The target was a lyase from Mycobacteriales.

Target sequence: MSNGKDLALTHVGVLVGDQDKALEFYRDLLGLELRQDMPFPGGRWLTVGPAGQPTIEFLLETPAMVPDDAARAAAESRLNNGAAGMLIFTTESADDTFARLRDAGVEVTQEPITQPYGMRDCGFRDPWGNHLRFSQVLG

Starting minibinder sequence: LAVLKDPKYNKTQRQLMQKYAEAFREYLDEMKEEGKASGPIEGELSRLEYYAKGWKVDLKQLKKEVREEQ

All structures and binding changes described here were predicted by a computational model rather than measured.

## Step 1: Pro40 to Arg

Changing Pro40 to Arg, in the binder's second helix, was predicted to improve binding. Proline had rested against target Thr55, whereas arginine formed a salt bridge with target Glu57. A positive charge plausibly suited this spot, where the binder's own Glu44 lay close to the same acidic residue. This variant became the baseline.

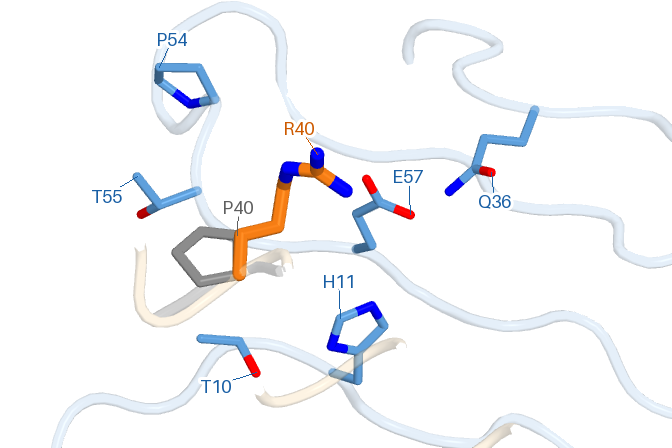
Binder Pro40 to Arg near target Thr55 and Glu57, with the old side chain in gray, the new one in orange and target residues in blue. Here and below, any dashes link polar atoms that lie close in one sampled model; the text goes by what most predictions agree on, which may be fewer bonds.

## Step 2: Gly39 to Arg

At the neighbouring binder position, Gly39 to Arg left predicted binding about the same. Glycine had only grazed target Thr10, while arginine lay against target Ala8 and hydrogen-bonded to the backbone of Asp6 in the same loop. The added contacts brought no clear benefit, and the baseline kept glycine.

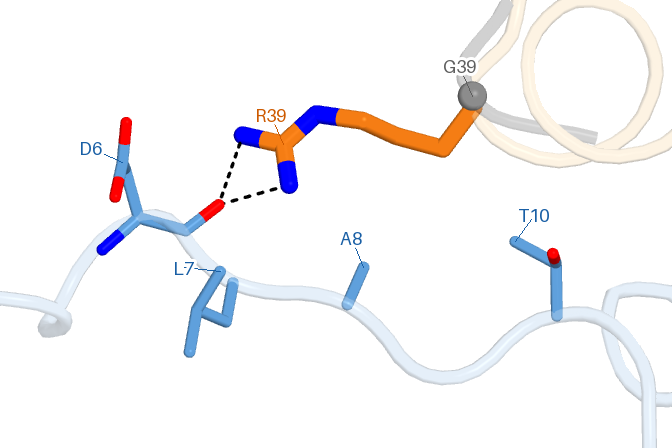
Binder Gly39 to Arg beside target Asp6, Ala8 and Thr10.

## Step 3: Leu48 to Phe

Leu48 to Phe, in binder helix 2, was predicted to impair binding severely. Leucine had packed against target Phe40 and Trp45, and the variant could not be placed reliably on the target. A larger, rigid ring may have fitted poorly against these two aromatic residues. Leucine stayed.

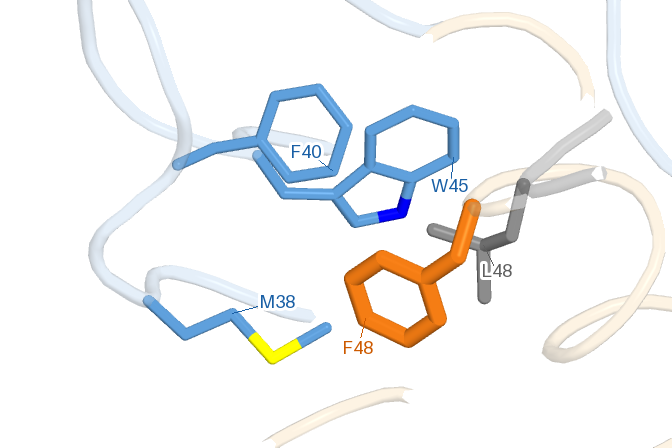
Binder Leu48 to Phe with target Met38, Phe40 and Trp45.

## Step 4: Tyr51 to Leu

One turn further along the binder helix, Tyr51 to Leu greatly impaired predicted binding. Tyrosine had contacted target Phe40, Trp45 and Pro67 and hydrogen-bonded to target Glu61. No dependable complex emerged with leucine, which lacks both the ring and the hydroxyl, and the replacement was dropped.

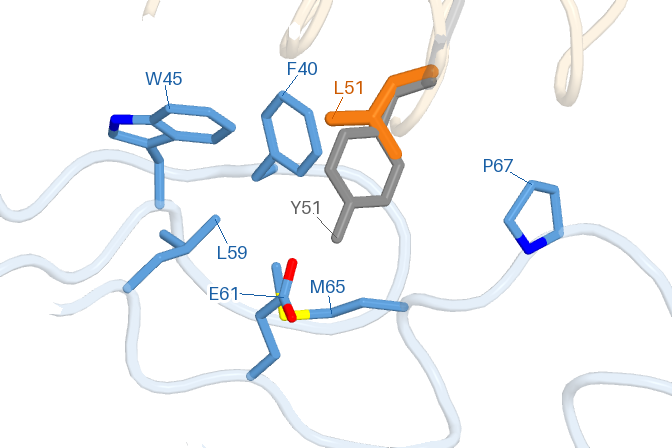
Binder Tyr51 to Leu, overlaid on the earlier design's pose, among target Phe40, Trp45, Glu61 and Pro67.

## Step 5: Gly54 to Arg

The model predicted that Gly54 to Arg, in binder helix 2, would strongly impair binding. Glycine had made only glancing contact with target Pro67, and the variant's placement was uncertain. There may have been little room for a long side chain beside this target loop. The baseline was unchanged.

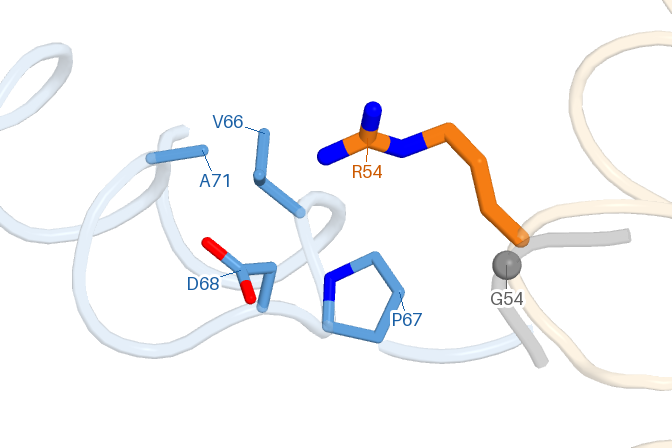
Binder Gly54 to Arg near target Val66, Pro67 and Asp68.

## Step 6: Tyr51 to Asp

The binder replacement Tyr51 to Asp was predicted to impair binding sharply. It yielded no trustworthy arrangement of the two proteins. Aspartate would give up tyrosine's packing on target Phe40, Trp45 and Pro67, and could repel target Glu61, its former hydrogen-bond partner. Tyrosine was retained.

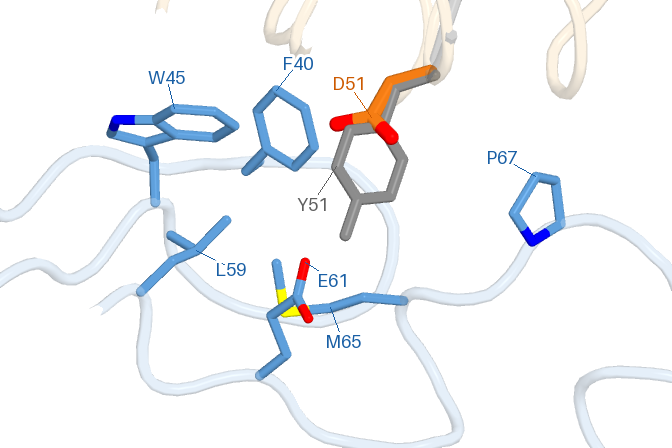
Binder Tyr51 to Asp, superimposed on the earlier design's pose, with target Phe40, Trp45, Glu61 and Pro67.

## Step 7: Arg47 to Leu

With Arg47 to Leu in binder helix 2, predicted binding improved. Arginine had packed on target Trp45 and formed a salt bridge with target Glu61. Leucine gave up the bridge but contacted both Trp45 and His11 of the target, while binder Glu44 lost its contact with Trp45. A compact hydrophobic group against these strand residues apparently outweighed the charge pair. Leu47 entered the baseline.

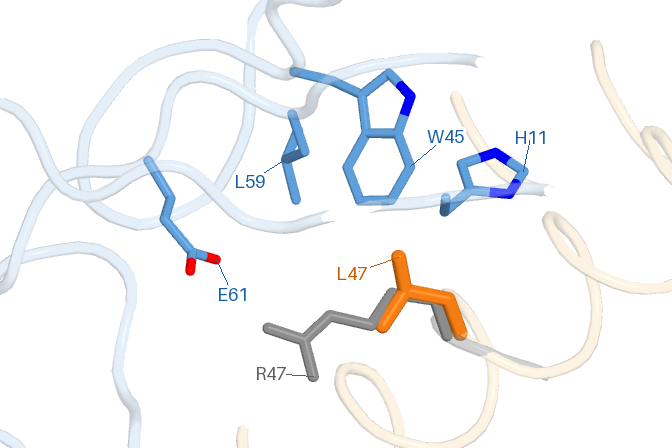
Binder Arg47 to Leu with target His11, Trp45 and Glu61.

## Step 8: Arg40 to Tyr

Changing binder Arg40 to Tyr heavily impaired modelled binding. Arginine had both leaned on target Glu57 and paired with its charge. The variant had no reliable docked position, consistent with a need for the salt bridge that a neutral ring cannot supply. Arg40 remained.

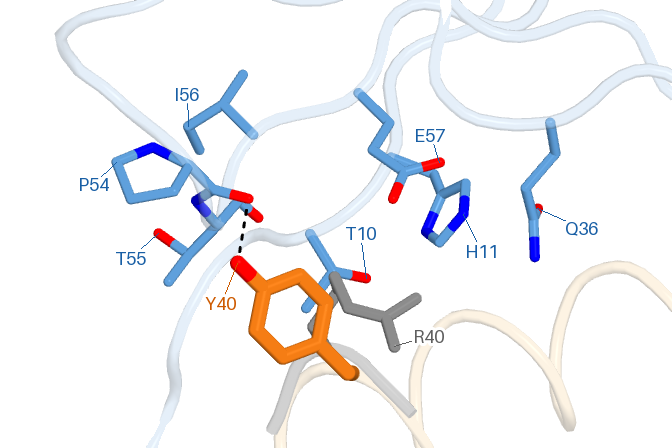
Binder Arg40 to Tyr near target Thr55 and Glu57.

## Step 9: Lys19 to Gly

In the binder's first helix, Lys19 to Gly was predicted to impair binding greatly. Lysine had hydrogen-bonded to target Gln36 and lain across target Met38, Phe40 and Trp45. The variant could not be positioned with confidence; glycine would remove those contacts and might also loosen the helix. It was not carried forward.

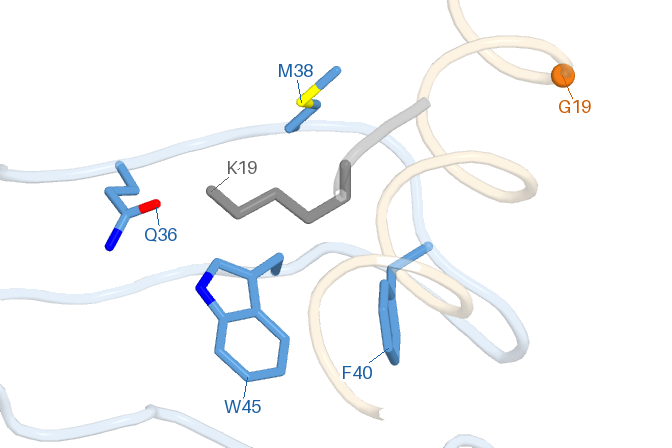
Binder Lys19 to Gly, overlaid on the earlier design's pose, with target Gln36, Met38, Phe40 and Trp45.

## Step 10: Arg40 to Lys and Tyr51 to Ile

Together, binder Arg40 to Lys and Tyr51 to Ile severely impaired predicted binding. Arginine had paired with target Glu57, and tyrosine had engaged target Phe40, Trp45, Leu59, Glu61 and Pro67. The new contacts could not be established. Because lysine keeps the charge and other Tyr51 replacements had fared badly, loss of the tyrosine was the likelier cause, though it was not isolated. Neither replacement was kept.

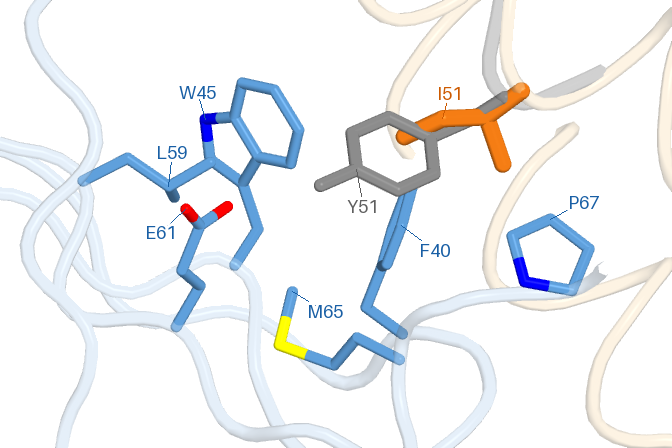
Binder Tyr51 to Ile, laid onto the earlier design's pose, among target Phe40, Trp45, Leu59 and Glu61.

## Step 11: Leu47 to Tyr

Predicted binding was essentially unchanged by binder Leu47 to Tyr. Tyrosine preserved leucine's contacts with target His11 and Trp45 and also reached target Leu59. The site seemed to accept a larger ring without rewarding it, so the baseline retained leucine.

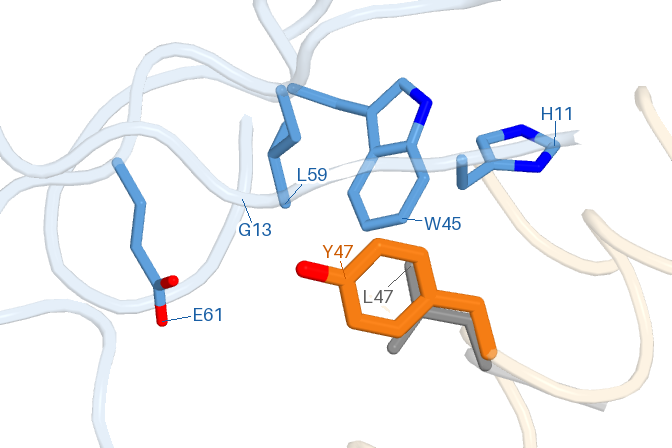
Binder Leu47 to Tyr against target His11, Trp45 and Leu59.

## Step 12: Arg40 to Thr and Glu44 to Ser

Arg40 to Thr and Glu44 to Ser, both in binder helix 2, were jointly predicted to impair binding strongly. Arginine had supplied the salt bridge to target Glu57, and glutamate a hydrogen bond to target Gln36. No credible complex was obtained. The shorter side chains probably could not span those distances, although their separate effects were unknown. Both were discarded.

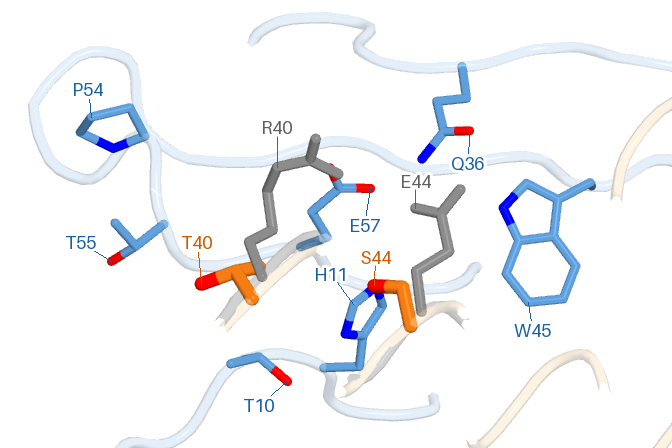
Binder Arg40 to Thr and Glu44 to Ser, overlaid on the earlier design's pose, near target Gln36 and Glu57.

## Step 13: Thr12 to Leu and Leu48 to Met

Combining Thr12 to Leu in binder helix 1 with Leu48 to Met in helix 2 greatly impaired computed binding. Position 12 still touched target Pro41, but position 48 lost target Phe40 and kept only Trp45. Binder Lys19 also lost contact with target Phe40, and binder Arg40 lost its salt bridge. This suggested a wider shift of the interface, attributable to neither replacement alone. The baseline stood.

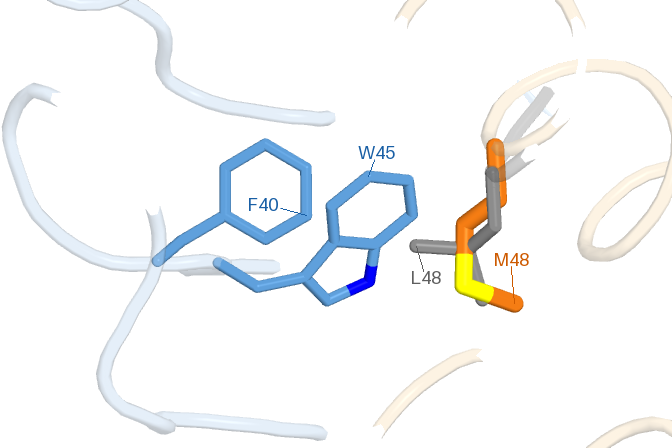
Binder Leu48 to Met beside target Phe40 and Trp45.

## Step 14: Lys19 to Val

Binder Lys19 to Val was predicted to impair binding severely. Valine could not reproduce lysine's hydrogen bond to target Gln36, and the complex was too uncertain to show whether packing on target Met38, Phe40 and Trp45 survived. The cause was therefore unclear, and the baseline kept lysine.

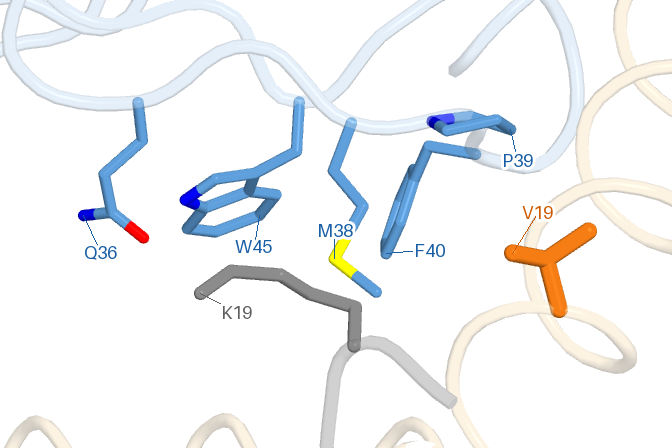
Binder Lys19 to Val, superimposed on the earlier design's pose, with target Gln36, Met38, Phe40 and Trp45.

## Step 15: Gly39 to Arg

Applied to the baseline that now carried Leu47, binder Gly39 to Arg improved predicted binding. As in step 2, a faint contact with target Thr10 gave way to packing on target Ala8 and a hydrogen bond to the target Asp6 backbone. This time, binder Glu44 also gained packing on target His11 and Trp45 and a hydrogen bond to that histidine. The two baselines differed only at position 47, so the benefit appeared to depend on that residue. Arg39 was carried forward.

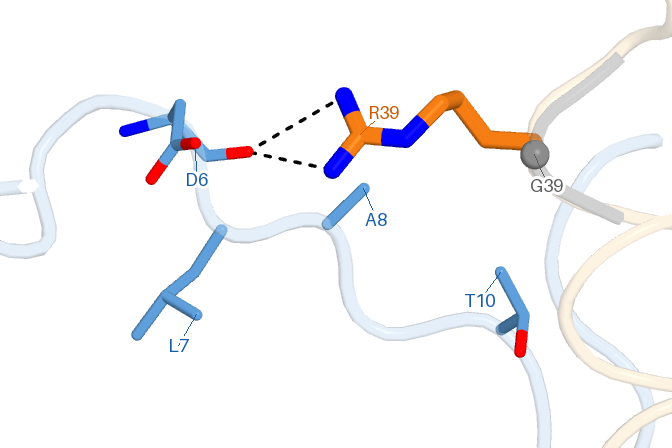
Binder Gly39 to Arg alongside target Asp6, Leu7, Ala8 and Thr10.

## Step 16: Lys19 to Ala

The model predicted that binder Lys19 to Ala would impair binding. Alanine still touched target Met38 and Phe40 but lost target Trp45 and the hydrogen bond to Gln36. Binder Glu44 lost its hydrogen bond to target His11 and its Trp45 contact, and its separation from the like-charged target Glu57 apparently did not compensate. Alanine was not adopted.

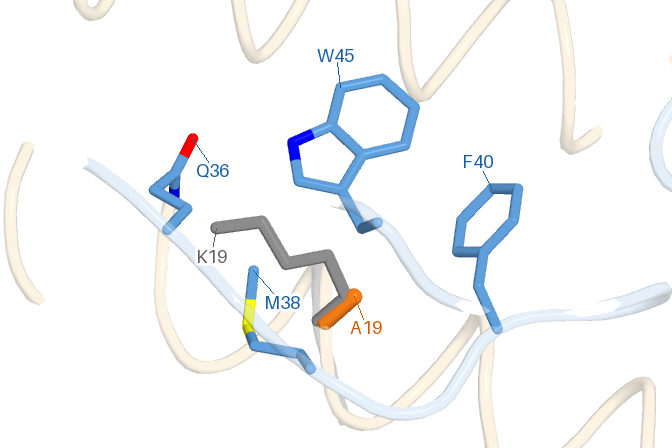
Binder Lys19 to Ala with target Gln36, Met38, Phe40 and Trp45.

## Step 17: Thr12 to Glu and Lys19 to Val

Thr12 to Glu and Lys19 to Val, both in binder helix 1, were together predicted to improve binding. Glutamate kept threonine's contact with target Pro41 and added a hydrogen bond to the target Gly42 backbone. Valine lost the bond to target Gln36 but still packed on target Met38, Phe40 and Trp45. Elsewhere, binder Tyr51 gained contact with target Leu59, while binder Gln15 and Glu44 parted from target Phe40 and His11, respectively.

The contrast with step 14 could have reflected Glu12, Arg39 or both, so neither new residue could be credited alone. Both joined the baseline.

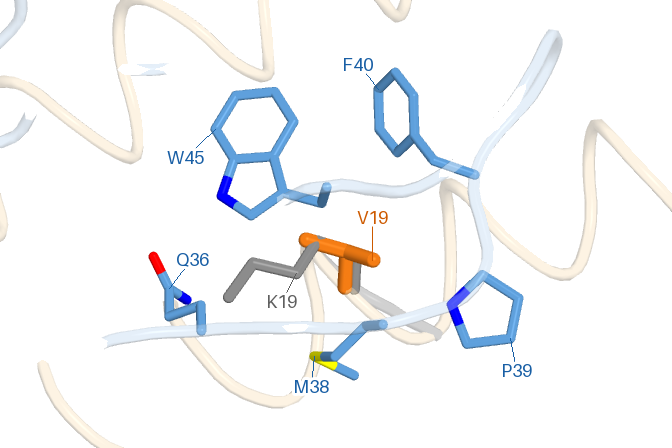
Binder Lys19 to Val near target Gln36, Met38, Phe40 and Trp45.

## Final design and target preferences

The best design of the series carried Thr12 to Glu, Lys19 to Val, Gly39 to Arg, Pro40 to Arg and Arg47 to Leu. Its interface was modelled with confidence, and its predicted binding was greatly improved over the start.

Final sequence: LAVLKDPKYNKEQRQLMQVYAEAFREYLDEMKEEGKASRRIEGELSLLEYYAKGWKVDLKQLKKEVREEQ

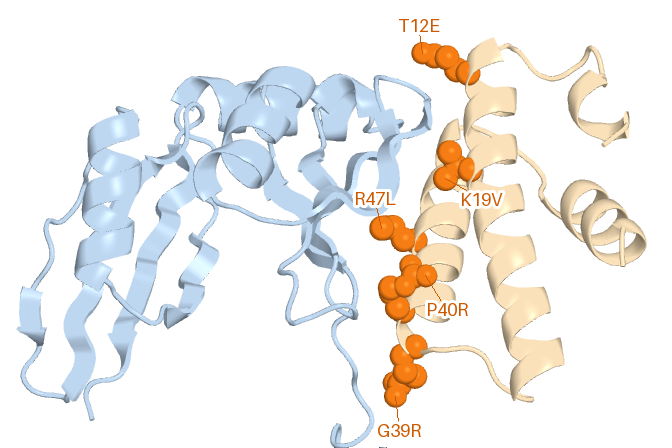
The whole final complex, with the target in pale blue, the binder in pale orange and side chains that differ from the start as orange spheres.

The predictions favored a hydrophobic core over target Phe40 and Trp45, built from binder Leu16, Val19, Leu47, Leu48 and Tyr51, with binder Trp55 covering nearby target Pro41, Met65 and Pro67. Position 51 did best with tyrosine, which combined ring packing with a hydrogen bond to target Glu61. Position 47 preferred leucine to arginine and tolerated tyrosine.

Around this core, the favored binder had long polar side chains: Arg40 paired with target Glu57, Glu44 bonded to target Gln36, and Arg39 and Glu12 reached the backbone of target loops. Arg39 helped only once Leu47 was present, and Val19 was favored only alongside Glu12 and Arg39; otherwise lysine did best there.

The predictions argued against leucine or aspartate at binder position 51, phenylalanine at 48, arginine at 54, tyrosine at 40, glycine or alanine at 19, and shortening the side chains at 40 and 44 together.